The target was a Bacillota protein of the ribosomal L7Ae/L30e/S12e/Gadd45 family, possibly a single domain of it. The site was a mostly helical surface, formed by the N-terminal segment and helices from later in the chain.

Target sequence: MNDSLLPSIGLARKAGKLILGFDAVSTACKNGTAALVLLSEDLSPKSRKEIVRIAQQYEIRWFDAPFQMGDIDRLLHKRAGILAVSDEGFVRMFLKHLPAHEKEDQTI

Starting nanobody: QVQLVESGGGSVQAGGSLRLSCAASGVTSSIRFMGWFRQAPGKQREFVAAIFPKSGGTYYADSVKGRFTITRDNAKNTMYLQMDSLKPEDTAVYYCNAFPKSSSGLYEDYWGQGTQVTVSS

Here is the predicted structure of the unmutated complex.
């Protein structure tokens, strides 16, 4: 596992560029402020299906990522399985820290 | 307890250079990243640069890319920010940040007290 992904998520939060949770990320996809969506491994199939449909509809790039909701809770003191970043610099950072197989084309 | 001490701030004219240092002491756990943030009067604190000790990866805000360079001396737990081609827009208080992971697995967030950088035209 890339040990830099979770710290990168923490950095995005401190920089004010991280969006957490289904409702906030859905809104960010619809209004164009989401630049990248990441989904936890333990996200429910129903939640995953719904957020992927929204990301696809609004042409927002998304990936499954190697973290659990519990990792986010330990990192940010908030349990979340759906994250987005609103900044292209953080998109580049996150993409460098994702394992290669997680980068297969999951965009629209 | 981790303590972060910044140094190297000051006043320079536009086009000049400064080098900031951040010395970390009391480190008993793995630092997962170190970085610089800055805050200008009336503005929100913004990300400047970060270094990830394990991978050696460095990252920069678009506004400083190509002008600022972050480095780290692993042996001394000291981080540096070389700031070249400074602009008046770089005027701010610069804060060092470190993000160690505790033995319980929780991430701990430490900030320095800040050092003033003033760039006059």
């Amino acid at each position: 596992m890339n040990d830099s992904l979770l710290p990168s998520i923490g950095l995005a939060r401190k920089a004010g560029k991280l969006i957490l949770g289904f409702d906030a990320v859905s809104t960010a996809c619809k209004n164009g402020t989401a630049a990248l969506v990441l989904l936890s491994e333990d996200l429910s199939p129903k939640s995953r299906k719904e957020i992927v449909r929204i990301a696809q509809q609004y042409e927002i790039r998304w990936f499954d990522a190697p973290f659990q909701m519990g990792d986010i809770d330990r990192l940010l003191h908030k349990r979340a399985g759906i994250l987005a970043v609103s900044d292209e610099g953080f998109v580049r950072m996150f993409l460098k820290h994702l394992p290669a197989h997680e980068k297969e084309d999951q965009t629209i | 307890q981790v303590q972060l001490v910044e140094s190297g701030g000051g006043s320079v004219q536009a086009g000049g250079s400064l080098r900031l240092s951040c010395a970390a002491s009391g480190v008993t756990s793995s630092i997962r990243f170190m970085g610089w943030f800055r805050q200008a009067p009336g503005k929100q604190r913004e990300f400047v640069a970060a270094i990830f000790p394990k991978s050696g990866g460095t990252y920069y805000a678009d506004s400083v890319k190509g002008r600022f360079t972050i480095t780290r001396d692993n042996a001394k737990n000291t981080m540096y920010l070389q700031m070249d081609s400074l602009k008046p827009e770089d005027t701010a208080v610069y804060y060092c940040n470190a993000f160690p992971k505790s033995s319980s697995g929780l991430y701990e967030d430490y900030w320095g007290q800040g050092t003033q950088v003033t760039v006059s035209s």

All structures and binding effects here came from computation, and none from experiment. Residues are numbered sequentially along each chain, without an antibody scheme. Each step mutated the template, meaning the best nanobody so far.

Step 1, F52L/N97D, was predicted to bind much more weakly. In CDR2, F52 had rested against target P7, S8, M93 and H97, while N97 in CDR3 had hydrogen-bonded to target K14. The variant could not be placed reliably. Leucine may have covered too little of the patch, but the two mutations were not separated.

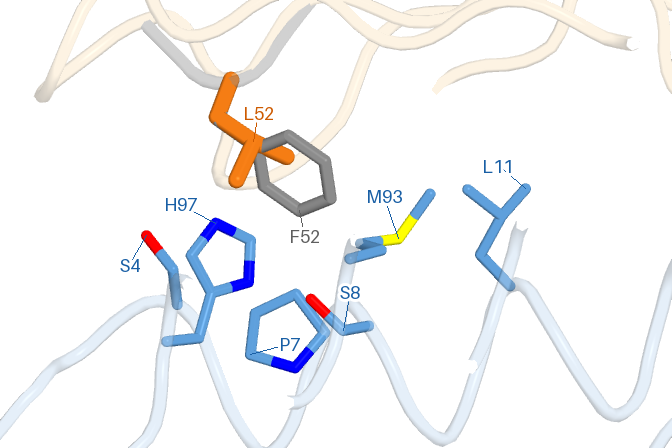
F52L beside target P7, S8, M93 and H97, with the old side chain gray, the new one orange and target residues blue. The close-ups each come from a single predicted structure, whose polar contacts are dashed; the text goes by what most predictions agree on, which may be fewer bonds.

With R32F/D109F in step 2, predicted affinity was essentially unchanged, and the template stayed. In CDR1, F32 touched target D3 and P7 without the arginine's salt bridge to D3. In CDR3, F109 lay against target G10 and K14, giving up the salt bridge to K14. New nonpolar contact may have offset the lost charge pairs.

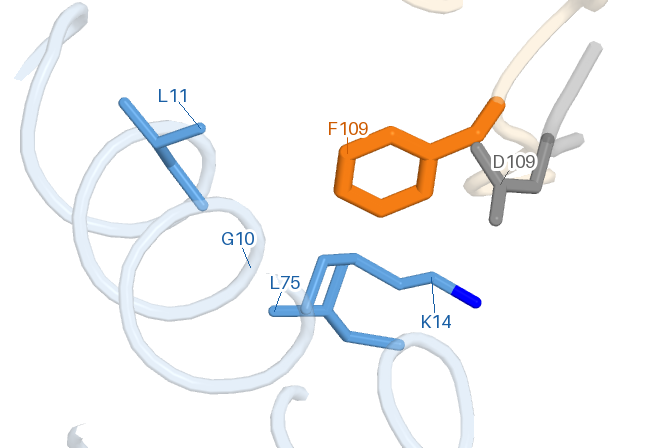
D109F with target G10, L11, K14 and L75.

Predicted affinity fell sharply in step 3, F52S/Y107I, and the mutations were dropped. They removed the ring next to target M93 and H97 and the CDR3 ring lying on target L75. No dependable complex emerged, and either loss of aromatic surface could have been responsible.

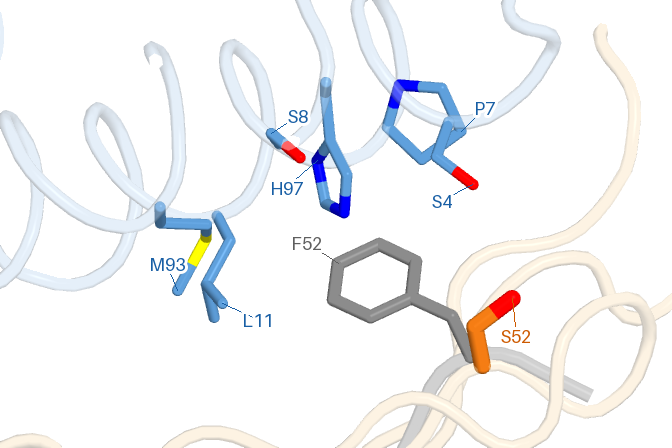
F52S with target P7, S8, M93 and H97.

Step 4 made R32S alone, which was predicted to bind more tightly and became the template. Serine lost the salt bridge to target D3 but still touched P7, and the neighbouring binder residue F33 now reached P7 too. A small side chain perhaps let CDR1 settle closer to the proline.

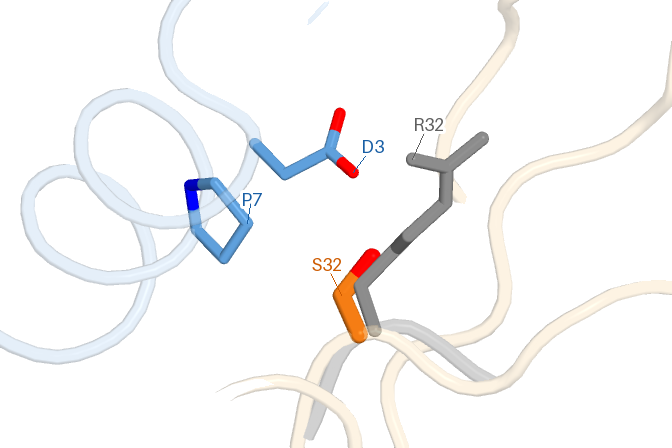
R32S with target D3 and P7.

In step 5, S55I/Y59D was predicted to bind far worse. Within CDR2, S55 had only grazed target S4, whereas Y59 had leaned on M93. The variant's position was uncertain. Aspartate would be a poor partner for a methionine side chain, though the isoleucine may also have contributed.

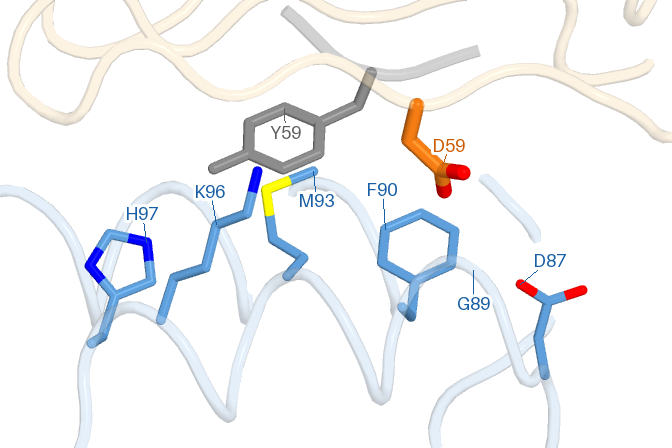
Y59D with target F90, M93, K96 and H97.

A50W, in step 6, lowered predicted affinity steeply. This CDR2 alanine had sat just within reach of target L11, which was already flanked by binder F33, F37 and F47. No trustworthy arrangement was found with tryptophan, probably because there was no room for its large ring.

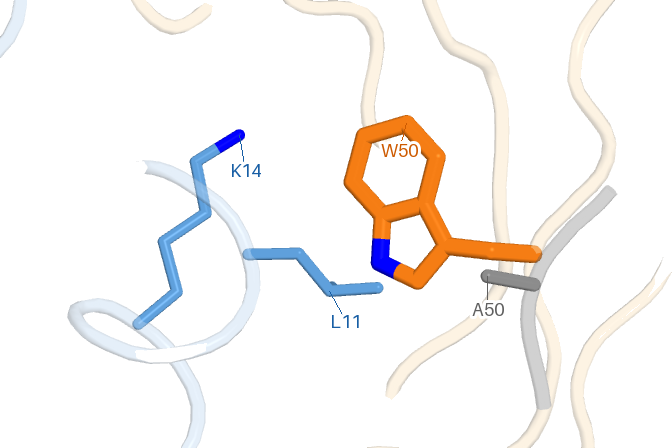
A50W with target L11 and K14.

Step 7, L106Y/Y107E, was predicted to bind more weakly and was set aside. In CDR3, L106 had contacted target R74, and Y107 had covered P7 and L75. The new Y106 only brushed R74 and L75, and E107 hardly reached H77. The added ring apparently did not replace the one removed.

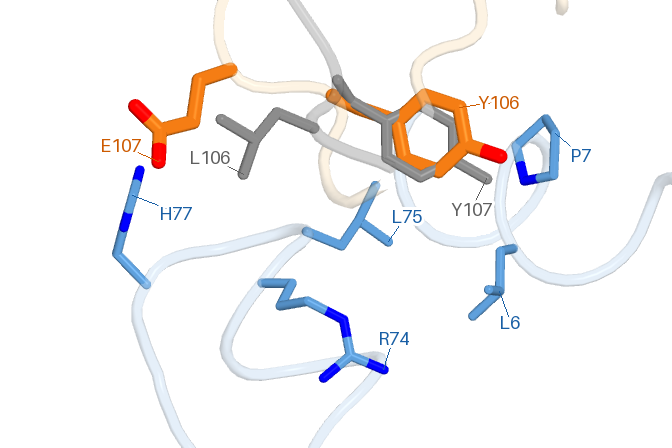
L106Y/Y107E with target P7, R74, L75 and H77.

For Y107V in step 8, predicted affinity dropped a long way, and the binding geometry became unclear. This single mutation isolated the tyrosine's importance. Valine is nonpolar but probably too short to span target P7 and L75. The contacts did not explain why the pair in step 7 had cost less.

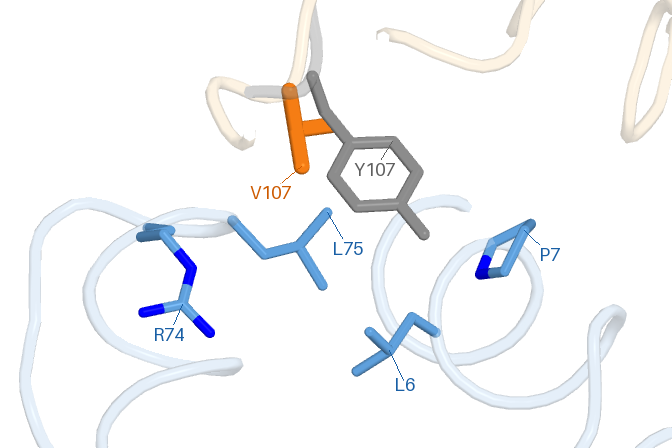
Y107V with target L6, P7, R74 and L75.

Step 9, G57D/L106I, was predicted to bind much more tightly, and both mutations entered the template. In CDR2, G57 had scarcely met target K96, but D57 lay against it and formed a salt bridge. I106 lost the leucine's contact with target R74, and binder F52 exchanged contact with P7 for S4. The new charge pair was the likelier source of the gain, although neither mutation was tried alone.

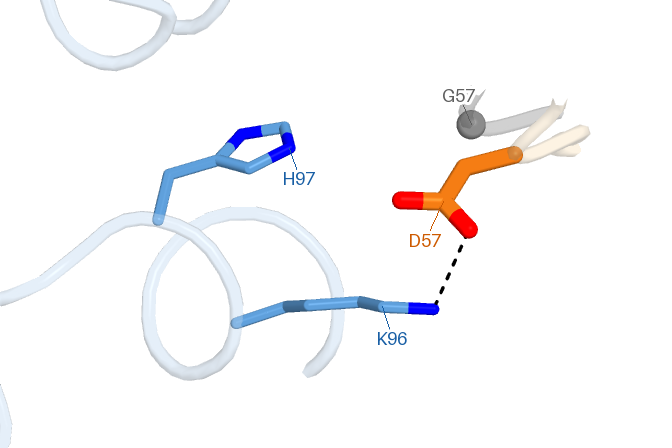
G57D with target K96 and H97.

In step 10, F52A/Y107N brought a large fall in predicted affinity. By then F52 touched target S4, S8, L11, M93 and H97, and Y107 touched L6, P7 and L75. The variant had no well-defined placement, consistent with small residues leaving both patches uncovered.

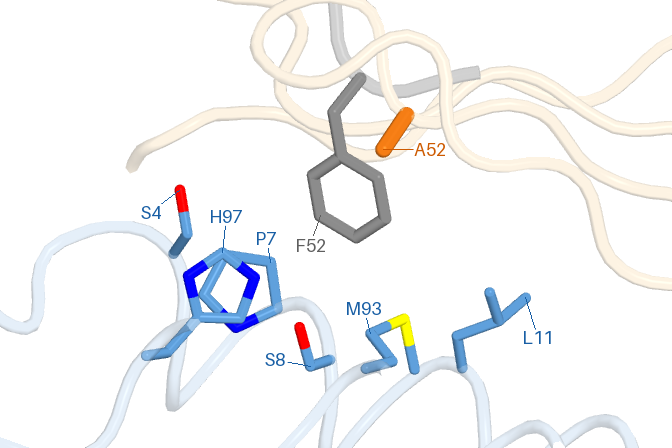
F52A with target S4, S8, L11, M93 and H97.

A50R/F52D, step 11, was predicted to bind far worse. Both original residues had contacted target L11, and F52 had also covered M93. No convincing complex was obtained. Burying two charges against these nonpolar side chains was probably costly, as was losing the ring.

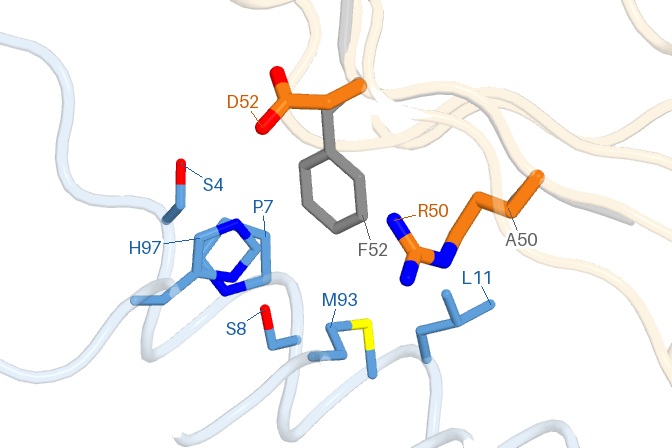
A50R/F52D with target S8, L11, M93 and H97.

Step 12 introduced Y59R/D109Q, and predicted binding weakened greatly. The mutations removed the tyrosine lying on target M93 and the charge paired with K14, and the orientation was left unresolved. Since step 2 had tolerated losing D109, suspicion fell on R59, a positive residue near target R92 and K96, but this remained an inference.

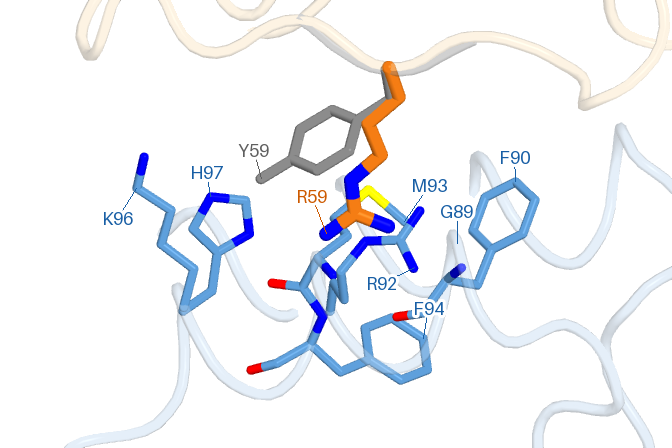
Y59R with target R92, M93, K96 and H97.

With D57E in step 13, predicted affinity fell, so aspartate was retained. Glutamate kept the salt bridge to target K96 but no longer nestled against it. Binder F47 lost target F90, and F52 lost S4 and H97 while regaining P7. The extra methylene seemed to disturb the surrounding fit despite the matching charge.

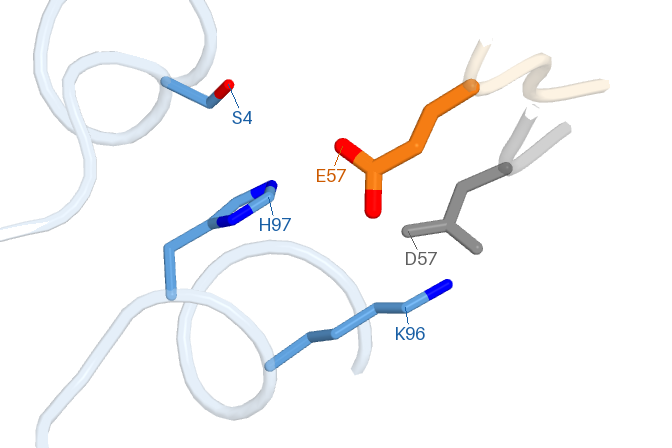
D57E with target S4, K96 and H97.

Step 14, K54R/D57S, was predicted to bind worse. At CDR2 position 54, neither the template's lysine nor the arginine held a lasting contact. S57 replaced the salt bridge to target K96 with a hydrogen bond. Binder F52 again traded S4 and H97 for P7, and F99 lost P7. Together with step 13, this suggested that both charge and short length mattered at 57.

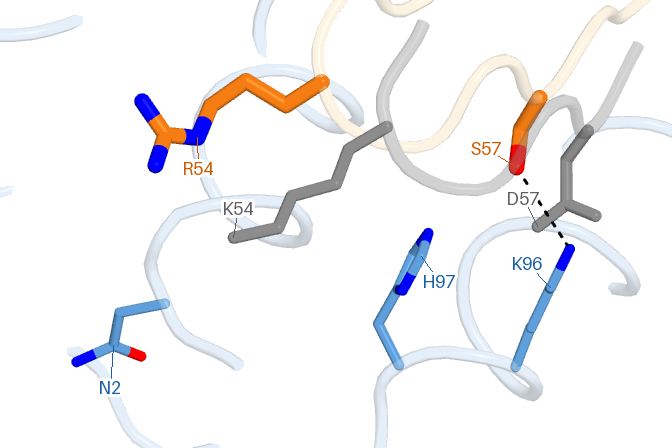
K54R/D57S with target N2, K96 and H97.

In step 15, F52I/F99G was predicted to bind much more weakly. I52 kept only target M93 from the phenylalanine's broad patch. In CDR3, F99 had touched target P7, K14 and L75, and glycine held none of them. The nanobody shifted and picked up contacts with D3 and G89, which apparently could not make up for two missing rings.

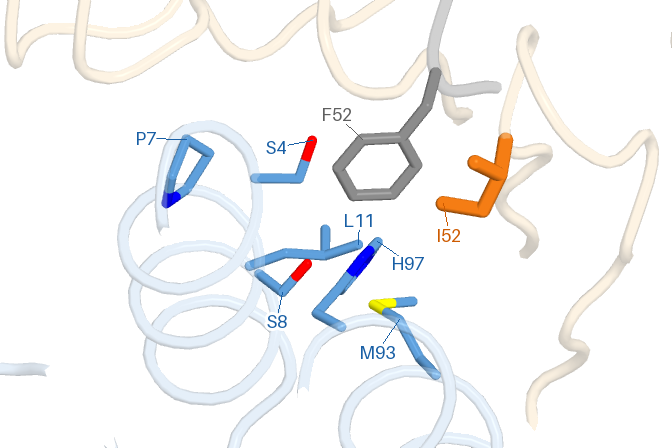
F52I with target S4, S8, L11, M93 and H97.

Predicted affinity rose in step 16 with P53T/K54D, which became the template. Neither CDR2 position contacted the target consistently, before or after. Elsewhere, binder S32 gained a hydrogen bond to target S4, K101 met D3, and S102 hydrogen-bonded to the backbone of N2, while F99 lost K14 and Y107 lost P7. The effect was probably indirect, perhaps through loop shape, and could not be assigned to either mutation.

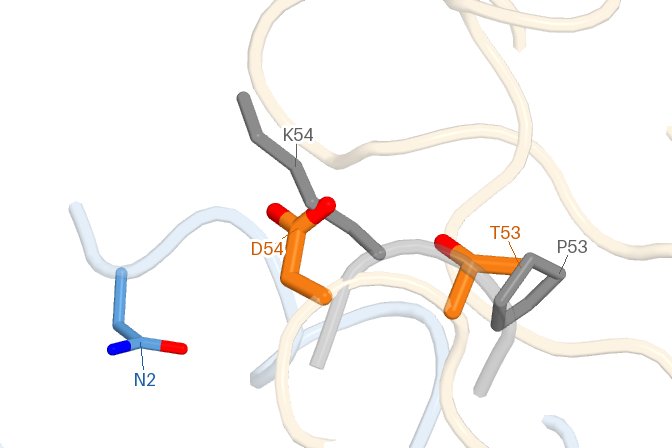
P53T/K54D with target N2.

Step 17, F99Y/Y107R, was predicted to bind far worse. Y99 preserved the contacts with target P7 and L75. Y107 had lain against L6, D71, R74 and L75, hydrogen-bonding to D71 and R74, whereas R107 only skimmed R74. Binder S102 also lost its hold on N2 and L6. The damage most plausibly came from replacing the tyrosine with a positive charge beside R74.

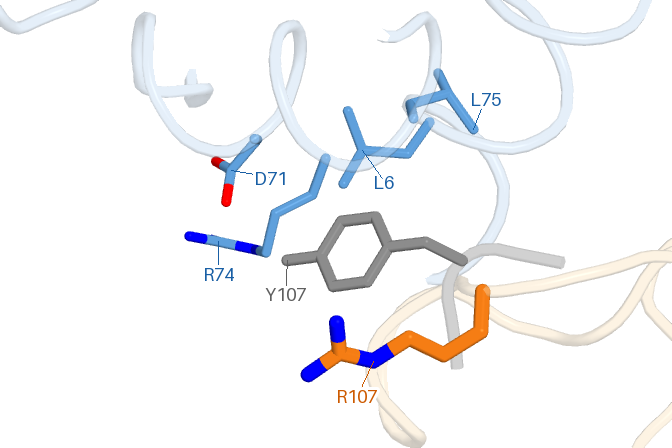
Y107R with target L6, D71, R74 and L75.

The best design was the template from step 16, carrying R32S/P53T/K54D/G57D/L106I. It was predicted to bind much more tightly than the starting nanobody, with a confidently modelled interface.

Final nanobody: QVQLVESGGGSVQAGGSLRLSCAASGVTSSISFMGWFRQAPGKQREFVAAIFTDSGDTYYADSVKGRFTITRDNAKNTMYLQMDSLKPEDTAVYYCNAFPKSSSGIYEDYWGQGTQVTVSS

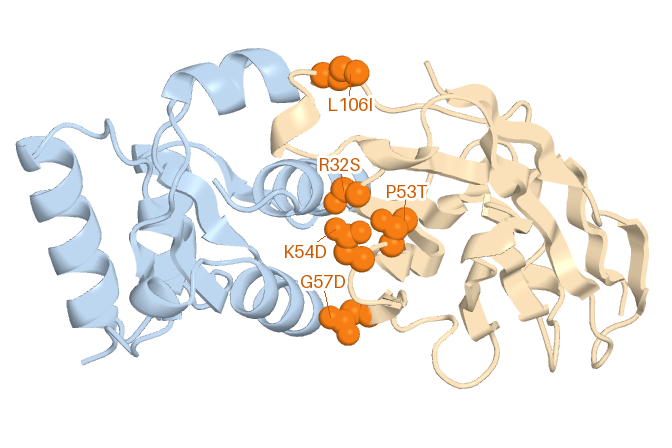
The final complex, with the target pale blue, the binder pale orange and side chains that differ from the start as orange spheres.

Overall, the predictions favored aromatic cover for the target's nonpolar patches. Binder F33, F37 and F47 surrounded target L11, F52 reached across L11, M93 and H97, Y59 lay on M93, and F99 covered P7 and L75. Y107 combined a ring against L6 and L75 with hydrogen bonds to D71 and R74. Every variant replacing F52, Y59 or Y107 was predicted to bind worse, though only Y107 was changed alone.

Around these rings, the predictions favored short polar side chains on the binder: aspartate at 57 for target K96, serine at 32 beside S4 and P7, and S102 and S103 hydrogen-bonding to the target's N-terminal residues. D109 paired with target K14, although phenylalanine was tolerated there alongside R32F. The changes to avoid were bulk at 50, a longer or neutral residue at 57, and small or charged replacements for the interface rings.